# Editing a minibinder against a CMP/dCMP-type deaminase domain-containing protein

Target sequence: MKISKLVGILNDMPRKNKSSVSRKHYTIIACALDKRGRVLAMRTNDYNCSHPLQKYYAEKVGRPEAIFLHAEVATLIAARKEVYKLLIARVDMQGNPLPAKPCSICEKAIAAFGVKEIEYTQ

Starting binder: DEYVLKVKRYELDNPDEIVVLLWLVDKNGDVVGVMLVPFPKSKLEEEIKPLVEYLEKDYGMKVKVEQ

All structures and effects on binding reported here were computed, not measured in an experiment.

## Phenylalanine in place of Leu5

In the prediction, phenylalanine in place of Leu5 appeared to compromise binding. This leucine, on the binder's first strand, had rested against target Leu53. The variant had no reliable pose, so crowding by the larger ring was only a possible explanation.

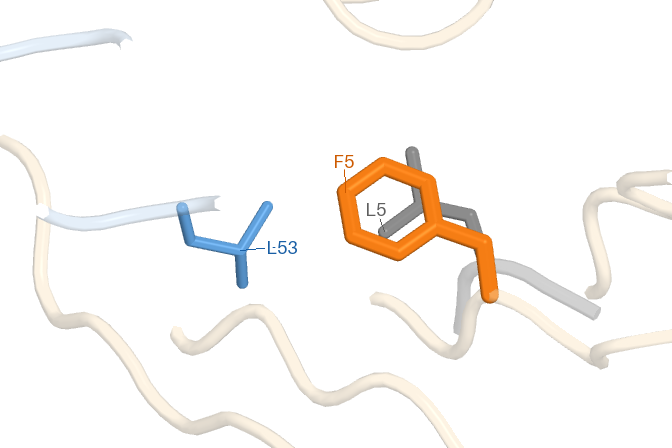
Phenylalanine in place of Leu5 near target Leu53, with the old side chain gray, the new one orange and target residues blue. Each close-up shows one of several predicted models, with close polar atoms joined by dashes; the discussion ignores those that don't recur across predictions.

## Proline in place of Asp13, leucine in place of Val19

With proline in place of Asp13 and leucine in place of Val19, predicted affinity was lost. Binder Asp13, in a loop, had only grazed target Lys2, while Val19 on the second strand had met target Val39 and Met42. No dependable pose emerged to distinguish a stiffened loop from an overfilled contact.

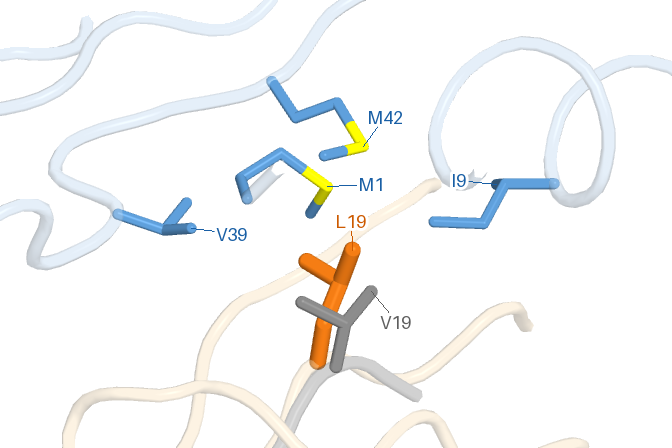
Leucine in place of Val19, with target Met1, Ile9, Val39 and Met42.

## Methionine in place of Val19, tryptophan in place of Tyr54

According to the prediction, methionine in place of Val19 and tryptophan in place of Tyr54 made the binder worse at holding the target. From the binder's helix, Tyr54 had leaned on target Tyr56 and hydrogen-bonded to target Glu59. Tryptophan lacks its hydroxyl, and both edits added bulk, but the uncertain pose left the cause open.

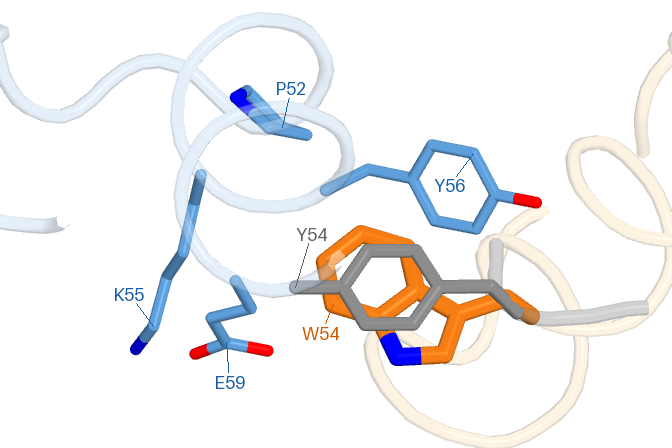
Tryptophan in place of Tyr54, with target Pro52, Lys55, Tyr56 and Glu59.

## Glutamate in place of Tyr10, methionine in place of Leu55

With glutamate in place of Tyr10 and methionine in place of Leu55, the modelled association seemed to deteriorate. The binder's first-strand Tyr10 had touched target Ile9 and hydrogen-bonded to target Asp12, and its helical Leu55 had met target Leu53. Glutamate may have repelled the aspartate, though there was no trustworthy pose and neither edit was isolated.

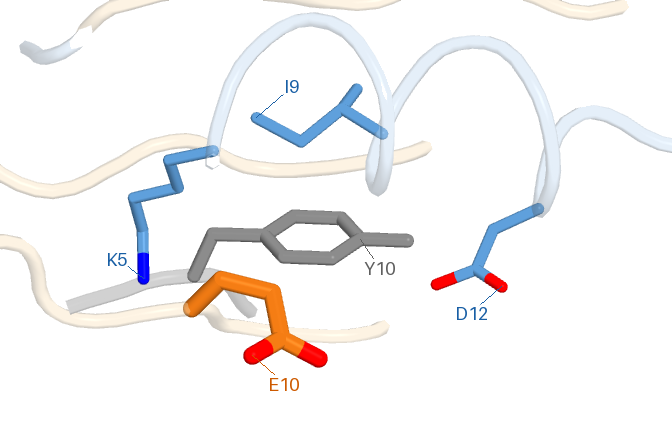
Glutamate in place of Tyr10, overlaid on the earlier pose, with target Lys5, Ile9 and Asp12.

## Phenylalanine in place of Leu21

Predicted affinity for phenylalanine in place of Leu21 was flagged as down. This second-strand leucine had lain against target Met13 and Pro14. The variant could not be placed with confidence; perhaps a rigid ring fitted that nonpolar patch less well.

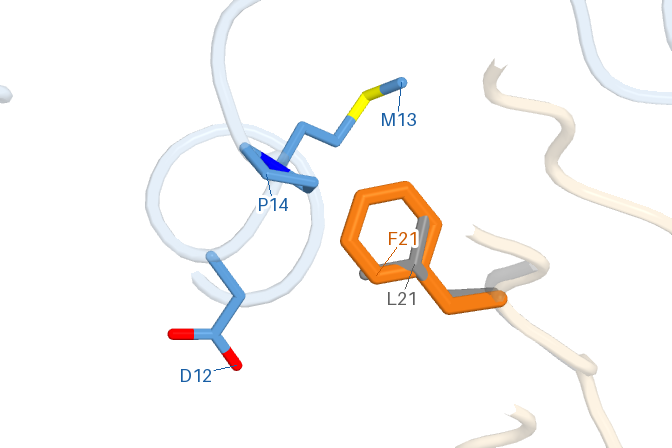
Phenylalanine in place of Leu21, overlaid on the earlier pose, with target Asp12, Met13 and Pro14.

## Phenylalanine in place of Trp23, aspartate in place of Asn28

As computed, phenylalanine in place of Trp23 with aspartate in place of Asn28 appeared to weaken binding. The binder's second-strand Trp23 had covered target Pro14, and its loop residue Asn28 had made a backbone hydrogen bond to target Lys18. A smaller ring might cover proline less fully, but the pose was too doubtful to implicate either edit.

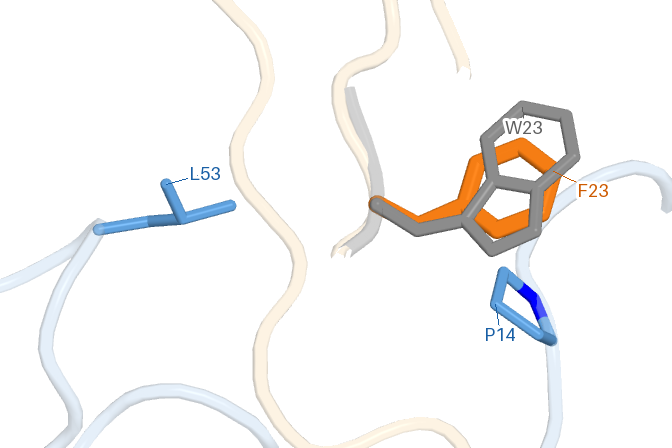
Phenylalanine in place of Trp23, with target Pro14 and Leu53.

## Aspartate in place of Val19

As a result of aspartate in place of Val19, predicted affinity fell. No convincing pose was found, but a charge would probably be costly to bury against nonpolar target Val39 and Met42.

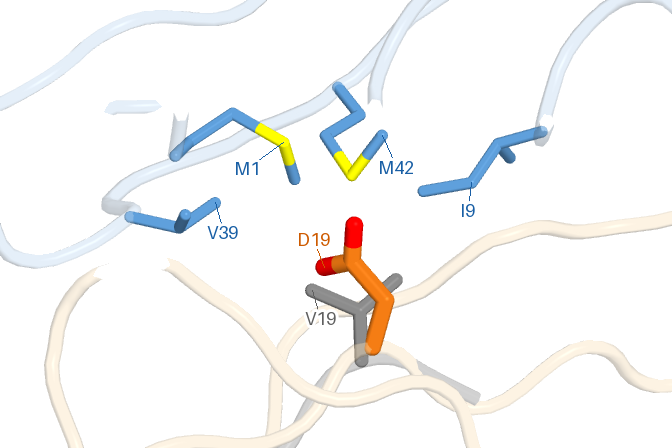
Aspartate in place of Val19, overlaid on the earlier pose, with target Met1, Ile9, Val39 and Met42.

## Serine in place of Asn14, phenylalanine in place of Leu21

Serine in place of Asn14 and phenylalanine in place of Leu21 were predicted to loosen the binder's hold. Binder Asn14, in a loop, had only brushed target Arg38. The pose was again unresolved; the phenylalanine had already been unfavorable alone, and serine did not rescue it.

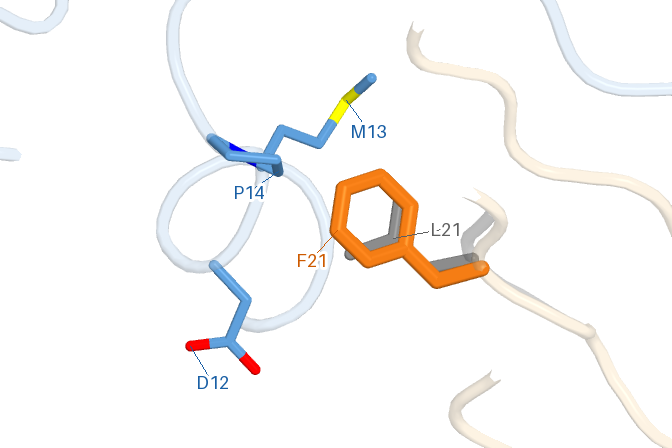
Phenylalanine in place of Leu21, superimposed on the earlier pose beside target Asp12, Met13 and Pro14.

## Glutamate in place of Leu21, leucine in place of Pro50

With glutamate in place of Leu21 and leucine in place of Pro50, the computed association seemed to worsen. Pro50, in the binder's helix, had scarcely reached target Tyr56. A charge beside target Met13 and Pro14 was a plausible cause, but the edits came together and gave no reliable pose. The starting design remained the running best.

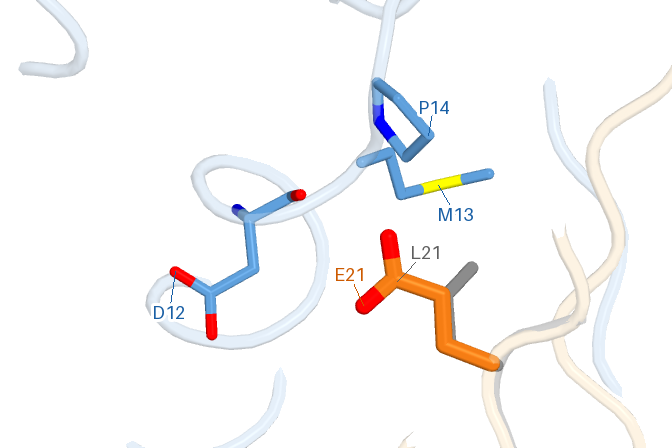
Glutamate in place of Leu21, overlaid on the earlier pose, with target Asp12, Met13 and Pro14.

## Proline in place of Leu36, serine in place of Pro50

Predicted affinity for proline in place of Leu36 with serine in place of Pro50 was flagged as sharply up. On the binder's third strand, Leu36 had contacted target Ile9, Met13 and Met42; proline met target Met13, Ile29 and Thr44. Binder Ser50, like its predecessor, only skimmed target Tyr56.

Binder Leu21, Met35 and Pro38 gained contacts with target Asp12, Arg43 and Ala41, respectively. Binder Leu5 and Val19 lost target Leu53 and Val39, and binder Asp16 lost its salt bridge to target Arg38. The compact proline may have reseated the strand, while removing a proline may have eased the helix. Both edits entered the running best.

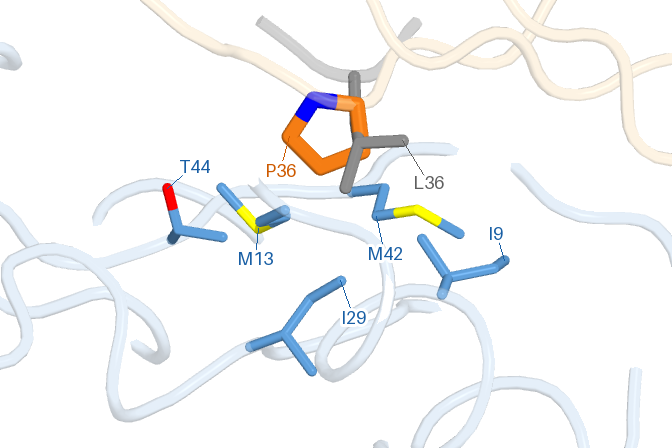
Proline in place of Leu36, with target Ile9, Met13, Ile29, Met42 and Thr44.

## Phenylalanine in place of Leu12

In the prediction, phenylalanine in place of Leu12 appeared to compromise binding severely. This loop leucine had touched target Lys5 and Val39. The ring kept the former but traded the latter for target Met1, and binder Tyr10 also picked up target Lys5. Leucine's nonpolar fit against target Val39 was probably worth more than these gains.

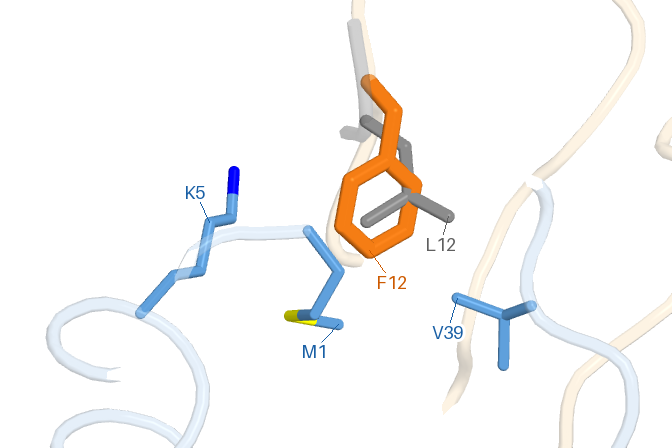
Phenylalanine in place of Leu12, with target Met1, Lys5 and Val39.

## Asparagine in place of Glu11, leucine in place of Pro36

As a result of asparagine in place of Glu11 and leucine in place of Pro36, much predicted affinity was lost. Binder loop position 11 kept its backbone hydrogen bond to target Lys5, whereas leucine gave up target Met13, Ile29 and Thr44 for Ile9. The earlier contacts of binder Leu5 and Asp16 returned, but binder Leu24, Val34 and Met35 lost target Pro52, Met13 and Arg43, respectively. With Ser50 still present, this pointed to binder Pro36 as important, although the second edit prevented a clean attribution.

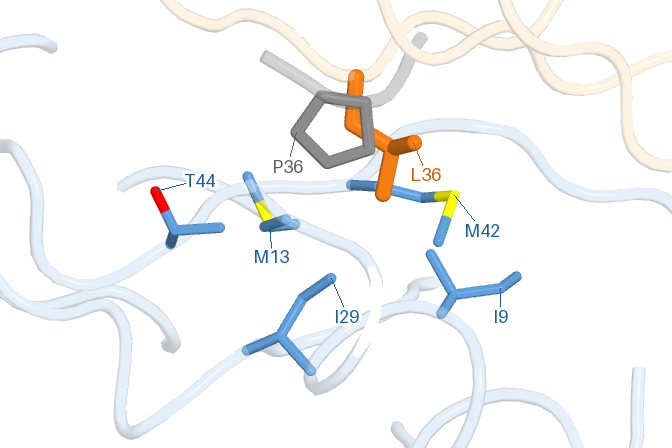
Leucine in place of Pro36, with target Ile9, Met13, Ile29, Met42 and Thr44.

## Phenylalanine in place of Asn14, serine in place of Gly33

According to the prediction, phenylalanine in place of Asn14 and serine in place of Gly33 made the binder better at holding the target. Both old residues had made only glancing contacts. The new loop ring lay against target Arg36 and Arg38, whose long, cationic side chains suit an aromatic face. On the third strand, serine met target His51 and Leu53, hydrogen-bonding to the latter's backbone and to target Gln54.

Binder Asp13 gained a hydrogen bond to the backbone of target Met1, and binder Asp16 recovered its salt bridge, while binder Met61 lost target Pro52. Either edit could have contributed, and both joined the running best.

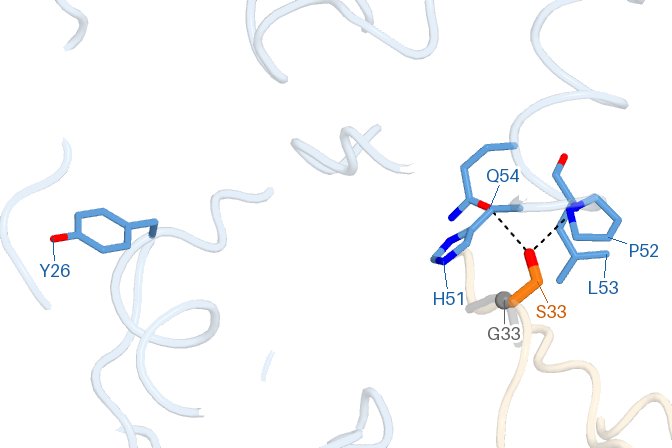
Serine in place of Gly33, with target Tyr26, His51, Pro52, Leu53 and Gln54.

## Asparagine in place of Phe14, methionine in place of Pro38

With asparagine in place of Phe14 and methionine in place of Pro38, the modelled association seemed to deteriorate greatly. Asparagine hardly reached target Arg38, and the polar links from binder Asp13 and Asp16 disappeared. On the third strand, methionine kept target Val39 but exchanged target Ala41 and Met42 for Leu40. A loosened loop, an oversized side chain or both could have been responsible.

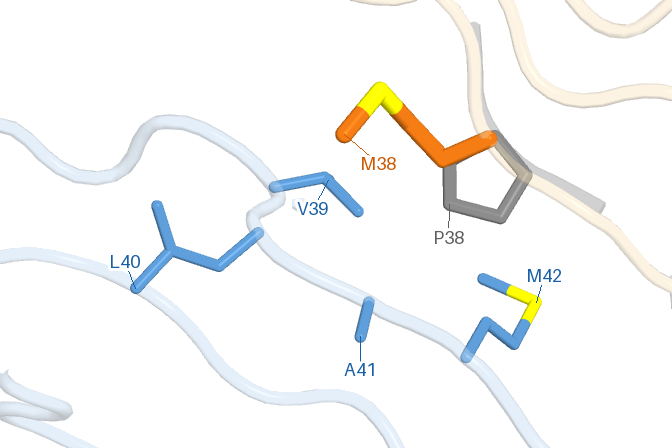
Methionine in place of Pro38, with target Val39, Leu40, Ala41 and Met42.

## Tyrosines in place of Ser33 and Glu47

Predicted affinity for tyrosines in place of Ser33 and Glu47 was flagged as down. Binder Tyr33 hydrogen-bonded to the backbone of target Ser50 but forfeited serine's bonds to target Leu53 and Gln54. In the binder's helix, Tyr47 met target Tyr56 at the expense of a salt bridge to target Lys60. Binder Leu22 and Phe39 also lost target Tyr57. The added bulk apparently did not repay the lost interactions, and the running best stood.

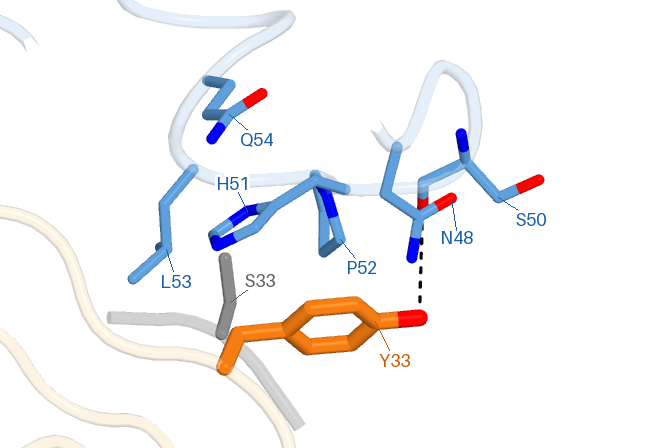
Tyrosine in place of Ser33, with target Ser50, His51, Pro52, Leu53 and Gln54.

## Alanine in place of Pro38

As computed, alanine in place of Pro38 appeared to boost binding. Proline had touched target Val39, Ala41 and Met42; alanine kept only Ala41, while binder Val32 gained target Pro52. These contacts did not readily explain the gain, though alanine may have let the strand relax. The edit was kept.

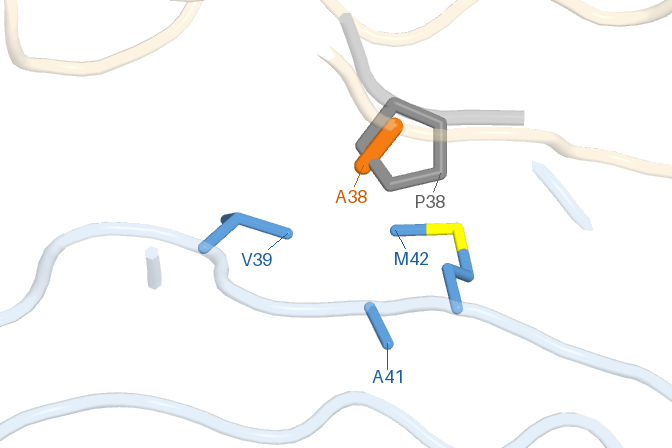
Alanine in place of Pro38, with target Val39, Ala41 and Met42.

## What the predictions favored

The overall best design carried Phe14, Ser33, Pro36, Ala38 and Ser50, and was predicted to bind far better than the start.

Final binder: DEYVLKVKRYELDFPDEIVVLLWLVDKNGDVVSVMPVAFPKSKLEEEIKSLVEYLEKDYGMKVKVEQ

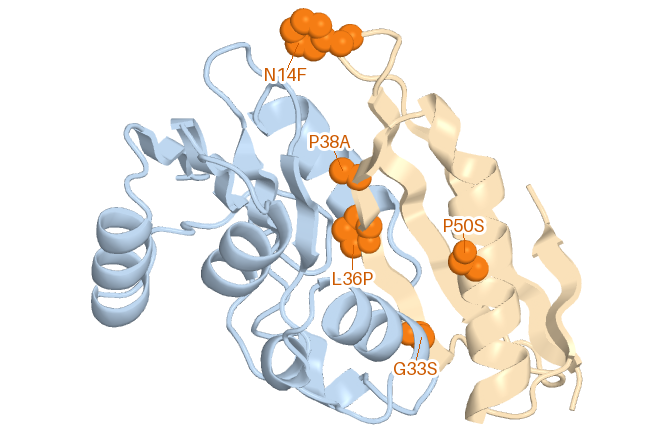
The final complex, with the target pale blue, the binder pale orange and side chains that differ from the start as orange spheres.

The predictions favored compact residues at three positions on the binder's third strand: serine at 33 for hydrogen bonds to target Leu53 and Gln54, proline at 36 against target Ile29, Met42 and Thr44, and alanine at 38 against target Ala41. They also favored an aromatic ring at binder position 14 beside target Arg36 and Arg38. Of the retained edits, only the alanine was tested alone.

The rest of the modelled interface drew on aliphatic side chains at binder positions 12, 19 and 21, tryptophan at 23, hydrogen-bonding tyrosines at 10 and 54, and acids at 16 and 47 facing target Arg38 and Lys60. The predictions argued against phenylalanine at binder position 12 or 21 and aspartate at 19. Less firmly, because those edits came in pairs, they disfavored glutamate at 10 or 21 and larger side chains at 19, 33, 36 or 38.